Antibody Fv variants against an ArsR family regulator

An arginine set among acidic side chains on a helical surface is the most distinctive residue of this site. The target is a DNA-binding transcriptional regulator of the ArsR family, from Sphingomonadaceae, and the binder is an antibody Fv. All structures and binding outcomes here are computed, and none has been measured.

Target sequence: MKNEMIAVVDRASAFLKALSGRSRFLLLCHLLDGEKSVGELARLTEARDTAVSQQLALLRREGMVAARRDGQMIFYTLASEEARQMLEAMYDLFYKQDAAEVQQVQEAIPA

Starting design: VH: EVTLKESGPALVKPTQTLTLTCTFSYFSMDTFGLGVGWIRQPPGKALEWLANINKDDSKRYNPSLKNRLTISKDTSKNQVVLTMTNMDPVDTATYYCARQKYNRFDVWGQGTMVTVSS VL: DIQMTQSPSSLSASVGDRVTITCLASEDIPFQLAWYQQKPGKAPKLLIYATDNLQSGVPSRFSGSGSGTDYTLTISSLQPEDFATYYCQQSLFYPWTFGGGTKVEIK

Computed backbone of the complex, before any changes:
Amino acid sequence: MKNEMIAVVDRASAFLKALSGRSRFLLLCHLLDGEKSVGELARLTEARDTAVSQQLALLRREGMVAARRDGQMIFYTLASEEARQMLEAMYDLFYKQDAAEVQQVQEAIPA
Amino acid sequence: EVTLKESGPALVKPTQTLTLTCTFSYFSMDTFGLGVGWIRQPPGKALEWLANINKDDSKRYNPSLKNRLTISKDTSKNQVVLTMTNMDPVDTATYYCARQKYNRFDVWGQGTMVTVSS
Amino acid sequence: DIQMTQSPSSLSASVGDRVTITCLASEDIPFQLAWYQQKPGKAPKLLIYATDNLQSGVPSRFSGSGSGTDYTLTISSLQPEDFATYYCQQSLFYPWTFGGGTKVEIK
């Protein structure tokens, strides 16, 4: 029981560390709406292709992303359902908070 | 409650260009993870994905129709526009726009029937 | 392109029956499969996304399962309002593709 809890905590901690880097986090977020190439991710994150490739290699080794080849192009997808669920939940939570805040301002201002 | 509504011509002649407008309310494409997609359904047949556009202006097209499709957005008007060139009778279908939430379509418009005939 | 093959193409069942619809992908699509319900003359409605996540407002009698290439929609106790055509969709690889549909009729 105590060993089982420690194992869960260790896995969760390692997972959160993988997500906590701004660069890695941003890359994963851009994969929520579909697969993307390195060039697309570099443009979206305003980073160099080589830096994005290095981060994607790290994420691939951690099981967070997968690569597929389509001709000369390589596309990346989210491979971790836990990462997808957490990222979606975080965005849904923050969006709900932001939308509620904006709605309160709009309702307080006369038409 | 999120809503989307398709508008455009109900009848188009072969070779003409179809322009469809999706007007949506109660959500903004300024929010990450949200976008708009177009899906069509010929009478009595299955759904076919056409195109998506998201906040970052990333666009995807069905490659079987890629050279015929153009998708664009005007976030200030809450509109997304689909243009399809060189229409043919086989393109007769109900055309839907739908909100893309991440990689799924969670809210759909009612659809608009487009008939292509001479 | 990833082809989605649904089976059966149609089925008849009684109210209260457990109904199972399958969707077979031509390639692995780990977890990125959605199910939609469409009634005649109406737009599709999202039921399940990412294999087994129930969309808000969808009754708990609907569930999804599967992995790799094989995915299943289950209705644990069929109700009269479940008369519809059901579509699966993969959204891992472009182009996003739908299955051919499964029409569910009540005996």
């Amino acid at each position: 029981m105590k060993n089982e809890m420690i194992a869960v905590v260790d896995r969760a901690s390692a997972f959160l560390k993988a997500l906590s880097g701004r660069s890695r986090f941003l890359l994963l977020c851009h994969l929520l709406d579909g697969e993307k190439s390195v060039g697309e991710l570099a443009r979206l994150t305003e980073a160099r292709d080589t830096a994005v490739s290095q981060q994607l290699a790290l994420l691939r080794r951690e099981g967070m992303v997968a690569a597929r080849r389509d001709g000369q192009m390589i596309f990346y997808t989210l491979a971790s359902e836990e990462a997808r669920q957490m990222l979606e939940a975080m965005y849904d939570l923050f969006y709900k908070q932001d939308a509620a805040e904006v709605q309160q301002v709009q309702e307080a201002i006369p038409a | 409650e999120v809503t989307l509504k398709e508008s455009g011509p109900a009848l188009v002649k072969p070779t003409q260009t179809l322009t469809l407008t999706c007007t949506f309310s109660y959500f903004s494409m300024d929010t990450f993870g949200l976008g708009v997609g177009w899906i069509r359904q010929p009478p009595g047949k299955a759904l076919e994905w056409l195109a998506n556009i998201n906040k970052d202006d990333s666009k995807r097209y069905n490659p079987s129709l890629k050279n015929r499709l153009t998708i664009s957005k005007d976030t200030s008007k809450n509109q997304v526009v689909l243009t399809m060139t060189n229409m043919d009778p086989v393109d007769t279908a109900t055309y839907y726009c739908a909100r893309q939430k991440y990689n799924r379509f969670d809210v759909w418009g009612q659809g608009t029937m487009v008939t292509v005939s001479s | 392109d990833i082809q989605m093959t649904q089976s059966p193409s149609s089925l008849s069942a009684s109210v209260g029956d457990r109904v199972t619809i399958t969707c077979l992908a031509s390639e692995d699509i780990p977890f990125q499969l959605a199910w939609y319900q469409q009634k005649p003359g109406k737009a599709p409605k999202l039921l399940i996304y990412a294999t087994d996540n129930l969309q808000s407002g969808v009754p708990s009698r609907f569930s999804g399962s599967g992995s790799g290439t094989d995915y299943t929609l289950t209705i644990s106790s069929l109700q009269p309002e479940d008369f519809a055509t059901y579509y699966c969709q993969q959204s891992l690889f472009y182009p996003w593709t739908f299955g051919g549909g499964t029409k569910v009729e009540i005996k």

Binder residues carry H: for the heavy chain or L: for the light chain, and target residues have no prefix. Numbering is sequential along each chain and follows no antibody scheme.

The arginine is R84, and its acidic neighbours are E81, E88 and D92. In the starting model, L:Q32 hydrogen-bonds to E81 and R84, H:R104 forms a salt bridge with E88, and H:Y102 lies against L32 and E88 while bonding to D92. CDR-H2 and CDR-L3 meet the loop carrying D33 and E35, and CDR-L3 also reaches the strand residues R68 and T77. Each candidate is compared with the parent, meaning the best design up to that point.

1. L:P30L, in CDR-L1, comes out far behind in the prediction, and the starting design remains the parent. The proline has no consistent contact with the target, yet with leucine the complex cannot be modelled reliably. Contacts do not explain this. Proline restricts the backbone, so it may shape the loop that presents L:F31 and L:Q32.

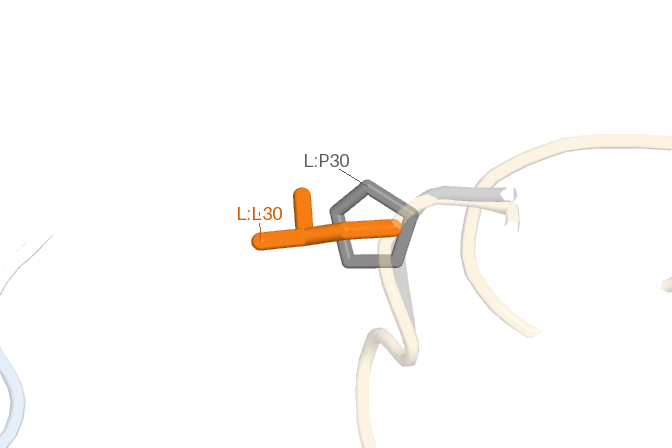
L:P30L laid onto the parent's pose, with the old side chain gray and the new one orange; target residues, blue in these close-ups, are too distant to appear. These views use one predicted model apiece and draw its polar contacts as dashes; only those that persist from model to model count as bonds in the text.

2. With H:S58I, in CDR-H2, predicted binding is improved, and this candidate becomes the parent. Serine only grazes L44, whereas isoleucine rests against K36 in the loop and E40 in a helix. Both are charged at their tips but have nonpolar stems, and a branched hydrocarbon probably covers surface there that serine is too small to reach.

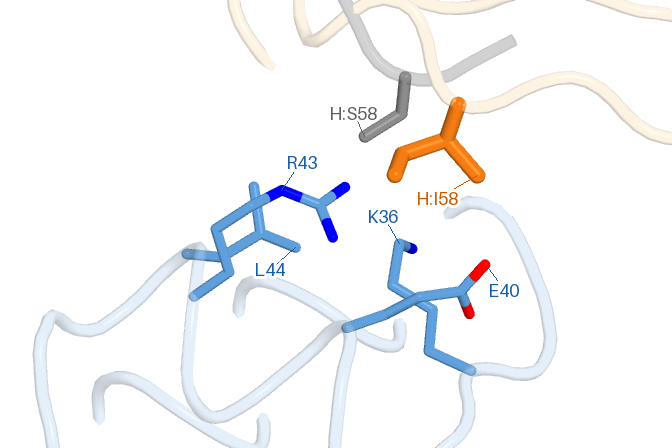
H:S58I with target residues K36, E40, R43 and L44.

3. L:Q32I, in CDR-L1, is far inferior by the score and is dropped. In the parent, the glutamine hydrogen-bonds to R84, while the isoleucine variant has no dependable placement on the target. Isoleucine offers no hydrogen-bonding group and branches close to the backbone, so lost polarity, poor fit or both could be responsible.

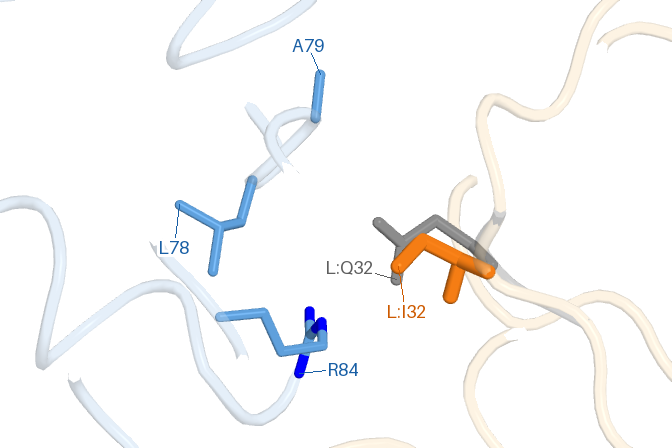
L:Q32I laid onto the parent's pose, with target residues L78, A79 and R84.

4. H:N103D, in CDR-H3, greatly reduces predicted binding, so the parent stays. The asparagine lies against R84 and hydrogen-bonds to it, while its backbone bonds to the backbone of L32. Aspartate has nearly the same shape and might seem a natural partner for arginine, but no convincing complex emerges. A likely reason is that the negative charge also lands near E88, on an already acidic surface.

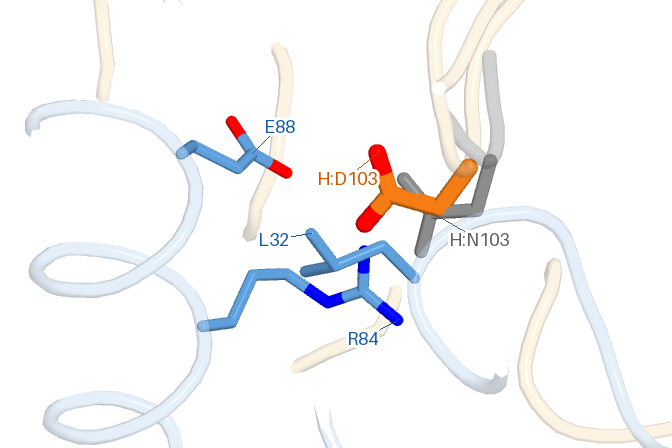
H:N103D laid onto the parent's pose, with target residues L32, R84 and E88.

5. L:N53L, in CDR-L2, leaves predicted binding essentially unchanged and is not carried forward. Asparagine hydrogen-bonds to Q85, and leucine leans on the same residue instead. Either the two kinds of contact are worth about the same, or this position contributes little.

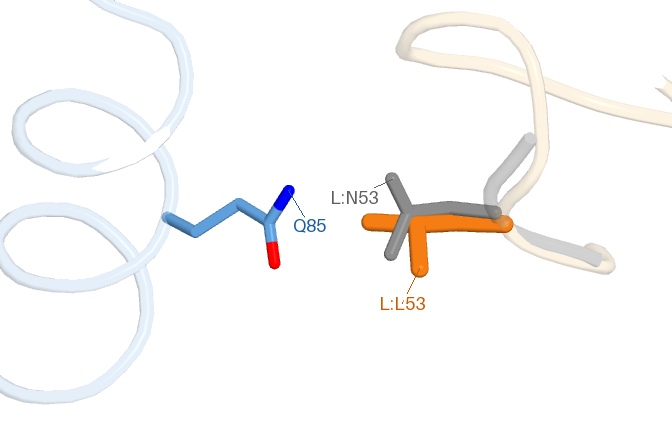
L:N53L with target residue Q85.

6. L:Q32M, in CDR-L1, falls far behind the parent in the prediction, and glutamine is retained. Methionine cannot reproduce the amide's hydrogen bond to R84, and the model settles on no trustworthy arrangement. Because methionine is unbranched and close to glutamine in length, branching alone is a poor account of the isoleucine result. The missing polar group fits both.

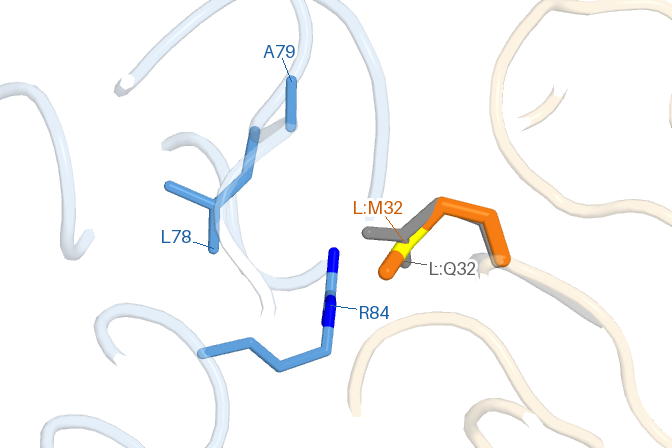
L:Q32M laid onto the parent's pose, with target residues L78, A79 and R84.

7. H:Y102R, in CDR-H3, is inferior by the score, and the parent stands. Tyrosine sits against L32 and E88 and hydrogen-bonds to D92. Arginine keeps L32 and reaches Y91, but gives up the contacts with both acids despite its positive charge. The binder also shifts on the target, and H:I58 loses touch with E40. The ring and hydroxyl seem to supply a fit that opposite charge alone cannot replace.

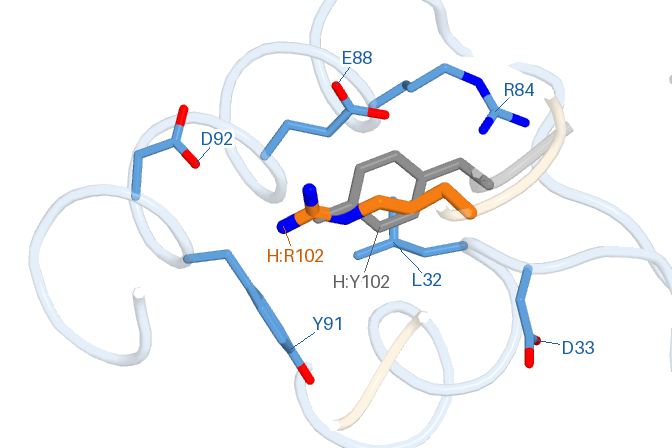
H:Y102R with target residues L32, D33, R84, E88, Y91 and D92.

8. For H:I58K, in CDR-H2, predicted binding is sharply reduced, so isoleucine stays. The parent's side chain nestles against K36 and E40, whereas the lysine variant cannot be placed with confidence. Lysine could in principle pair with E40, but K36 and R43 are close, and H:R60 already serves as that acid's partner. Since polar serine is tolerated here, crowding of positive charge is a better guess than lost nonpolar contact alone.

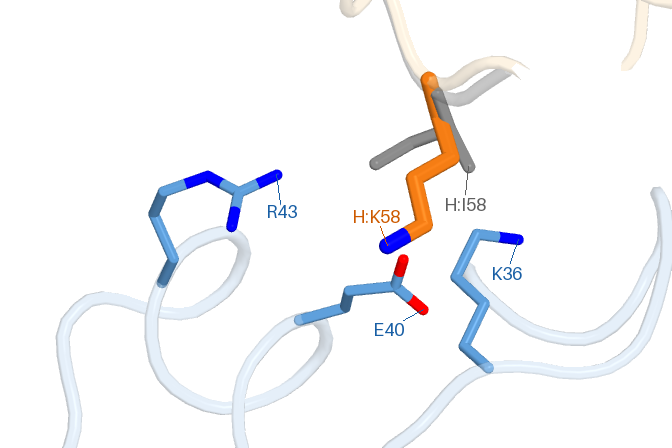
H:I58K laid onto the parent's pose, with target residues K36, E40 and R43.

9. H:N103E, in CDR-H3, comes out far behind in the prediction and is set aside. The parent's contacts with R84 and the L32 backbone give way to a complex too uncertain to interpret. Glutamate reaches farther than aspartate and fares similarly, which points to their shared charge near E88, although the extra length may also be hard to accommodate.

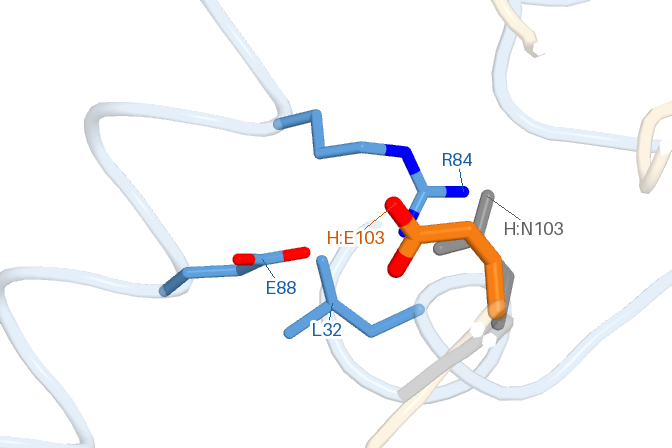
H:N103E laid onto the parent's pose, with target residues L32, R84 and E88.

10. H:D56I, in CDR-H2, is about level with the parent by the score, and aspartate is kept. Both side chains lie against L44. Isoleucine is the more obvious match for a leucine, but nearby H:I58 loses its contact with E40. A small gain may be cancelled by that loss, or the position may simply be permissive.

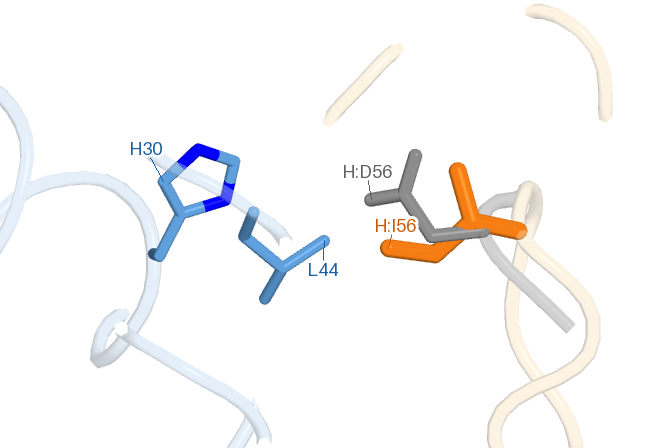
H:D56I with target residues H30 and L44.

11. L:F93Y, in CDR-L3, comes out ahead in the prediction and joins H:S58I in the new parent. Phenylalanine touches E35, A66, A67, R68 and T77, while tyrosine's contact narrows to R68. Meanwhile L:F31 gains contact with A79, S80 and R84. No hydrogen bond appears for the added hydroxyl, so the benefit may be indirect, with the light chain settling in a way that brings CDR-L1 closer.

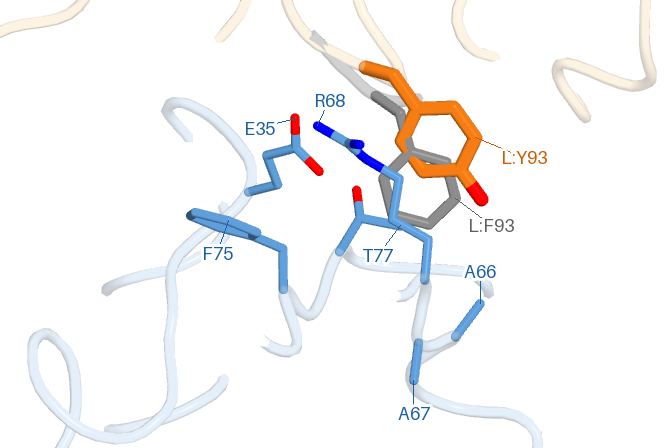
L:F93Y with target residues E35, A66, A67, R68, F75 and T77.

12. L:P30L, now made in the parent carrying H:I58 and L:Y93, is again far inferior by the score, and proline stays. As before, the proline has no lasting target contact and the leucine variant yields no reliable complex. The same result in a different background supports the inference that this residue matters to the shape of CDR-L1 itself.

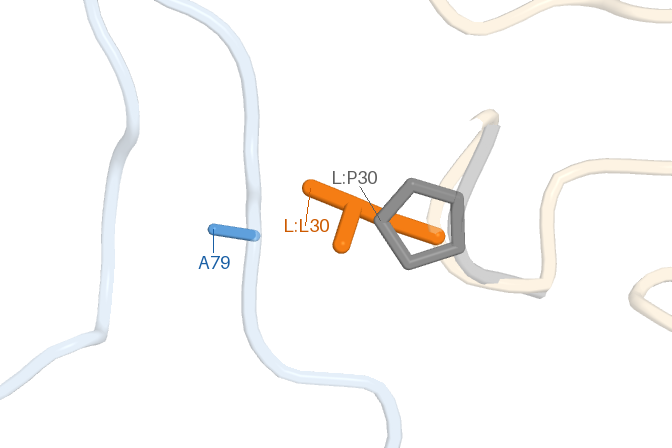
L:P30L laid onto the parent's pose, with target residue A79.

13. H:R104E, in CDR-H3, leaves predicted binding greatly reduced and is not adopted. The arginine forms a salt bridge with E88, though it also sits near the like charge of R84. Reversing the charge might relieve that repulsion, but the variant finds no well-defined position. Glutamate would face E88 with another negative charge, which probably outweighs any attraction to R84.

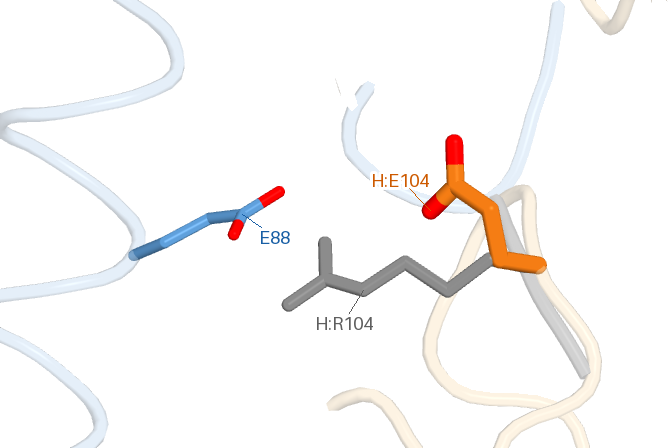
H:R104E laid onto the parent's pose, with target residue E88.

14. With H:N103S, in CDR-H3, predicted binding is roughly unchanged, and the parent keeps asparagine. Serine only brushes L32, D33 and R84, in place of the hydrogen bonds to R84 and the L32 backbone. L:Q32 also loses a bond that it makes to the L78 backbone in this parent. These losses cost little, suggesting that aspartate and glutamate do harm mainly through what they introduce, most plausibly negative charge.

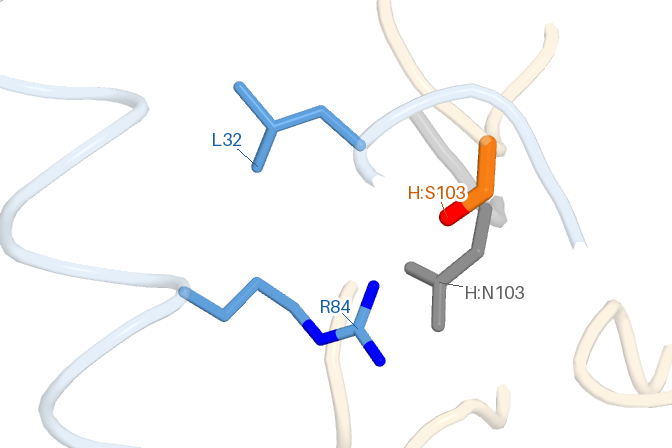
H:N103S with target residues L32 and R84.

15. H:R104Y, in CDR-H3, ends up far behind in the prediction, so arginine remains. Tyrosine removes both the like charge beside R84 and the salt bridge to E88, and no credible bound arrangement results. With a neutral replacement also faring badly, repulsion is unlikely to be the whole explanation for glutamate. Loss of the salt bridge is common to both.

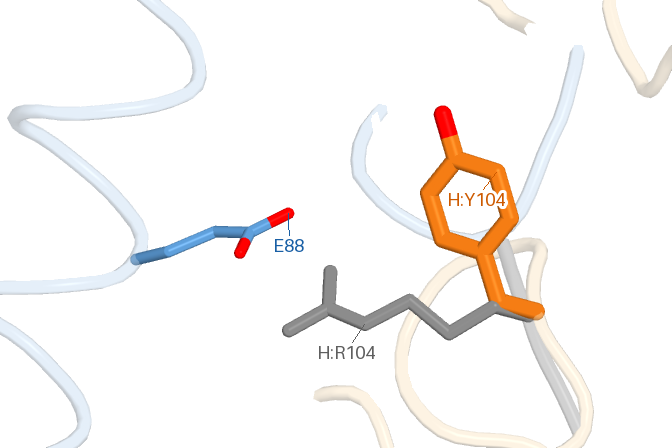
H:R104Y laid onto the parent's pose, with target residue E88.

16. L:D52S, in CDR-L2, is superior by the score and is carried forward. Aspartate holds a negative charge close to E81, while serine makes no persistent target contact, so relief of repulsion is the likely benefit. Other contacts also rearrange: L:A50 comes to rest on R84, H:N103 trades its packing against R84 for D33, and L:Y94 loses its hydrogen bond to the D33 backbone.

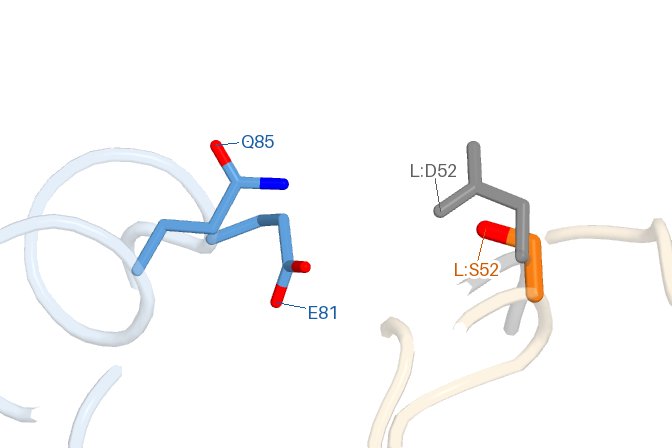
L:D52S with target residues E81 and Q85.

The best design overall combines H:S58I, L:F93Y and L:D52S. It comes out far ahead of the starting design in the prediction, and its interface is modelled with confidence.

Final design: VH: EVTLKESGPALVKPTQTLTLTCTFSYFSMDTFGLGVGWIRQPPGKALEWLANINKDDIKRYNPSLKNRLTISKDTSKNQVVLTMTNMDPVDTATYYCARQKYNRFDVWGQGTMVTVSS VL: DIQMTQSPSSLSASVGDRVTITCLASEDIPFQLAWYQQKPGKAPKLLIYATSNLQSGVPSRFSGSGSGTDYTLTISSLQPEDFATYYCQQSLYYPWTFGGGTKVEIK

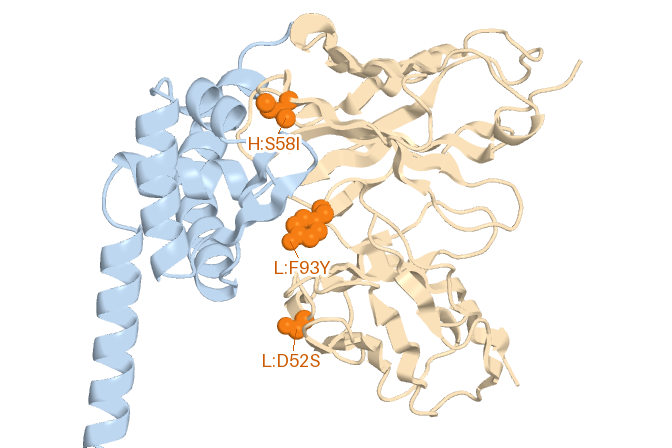
The whole final complex, with the target pale blue, the binder pale orange and the side chains that differ from the start as orange spheres.

The predictions favor a binder that respects the acidic surroundings of R84. CDR-H3 carries much of this interface, with arginine at H:104 pairing with E88 and tyrosine at H:102 lying on L32 and bonding to D92. Between them, H:103 suits a small, neutral polar residue, either asparagine or serine. In CDR-L1, the preference is for proline at L:30 and glutamine at L:32, whose hydrogen-bond partner varies among models and is the L78 backbone in the final one.

Around that core, the predictions prefer neutral serine at L:52, tyrosine at L:93 against R68 and T77, and isoleucine at H:58. The reasons for the last two are tentative, since neither the added L:F31 contacts nor the H:I58 packing persists in the final model. L:53 and H:56 each accept a nonpolar replacement without gain. The final interface also includes H:F32 against C29, H30 and Y91, H:N54 and H:Q100 bonding to D33, H:R60 pairing with E40, and L:Y94 against E35, though no candidate tests these.

The changes to avoid, by these predictions, are acids at H:103, H:104 or L:52, lysine at H:58, nonpolar side chains at L:32, leucine at L:30, arginine at H:102 and tyrosine at H:104. On this target, a charge that looks complementary to one residue needs checking against all of that residue's neighbours.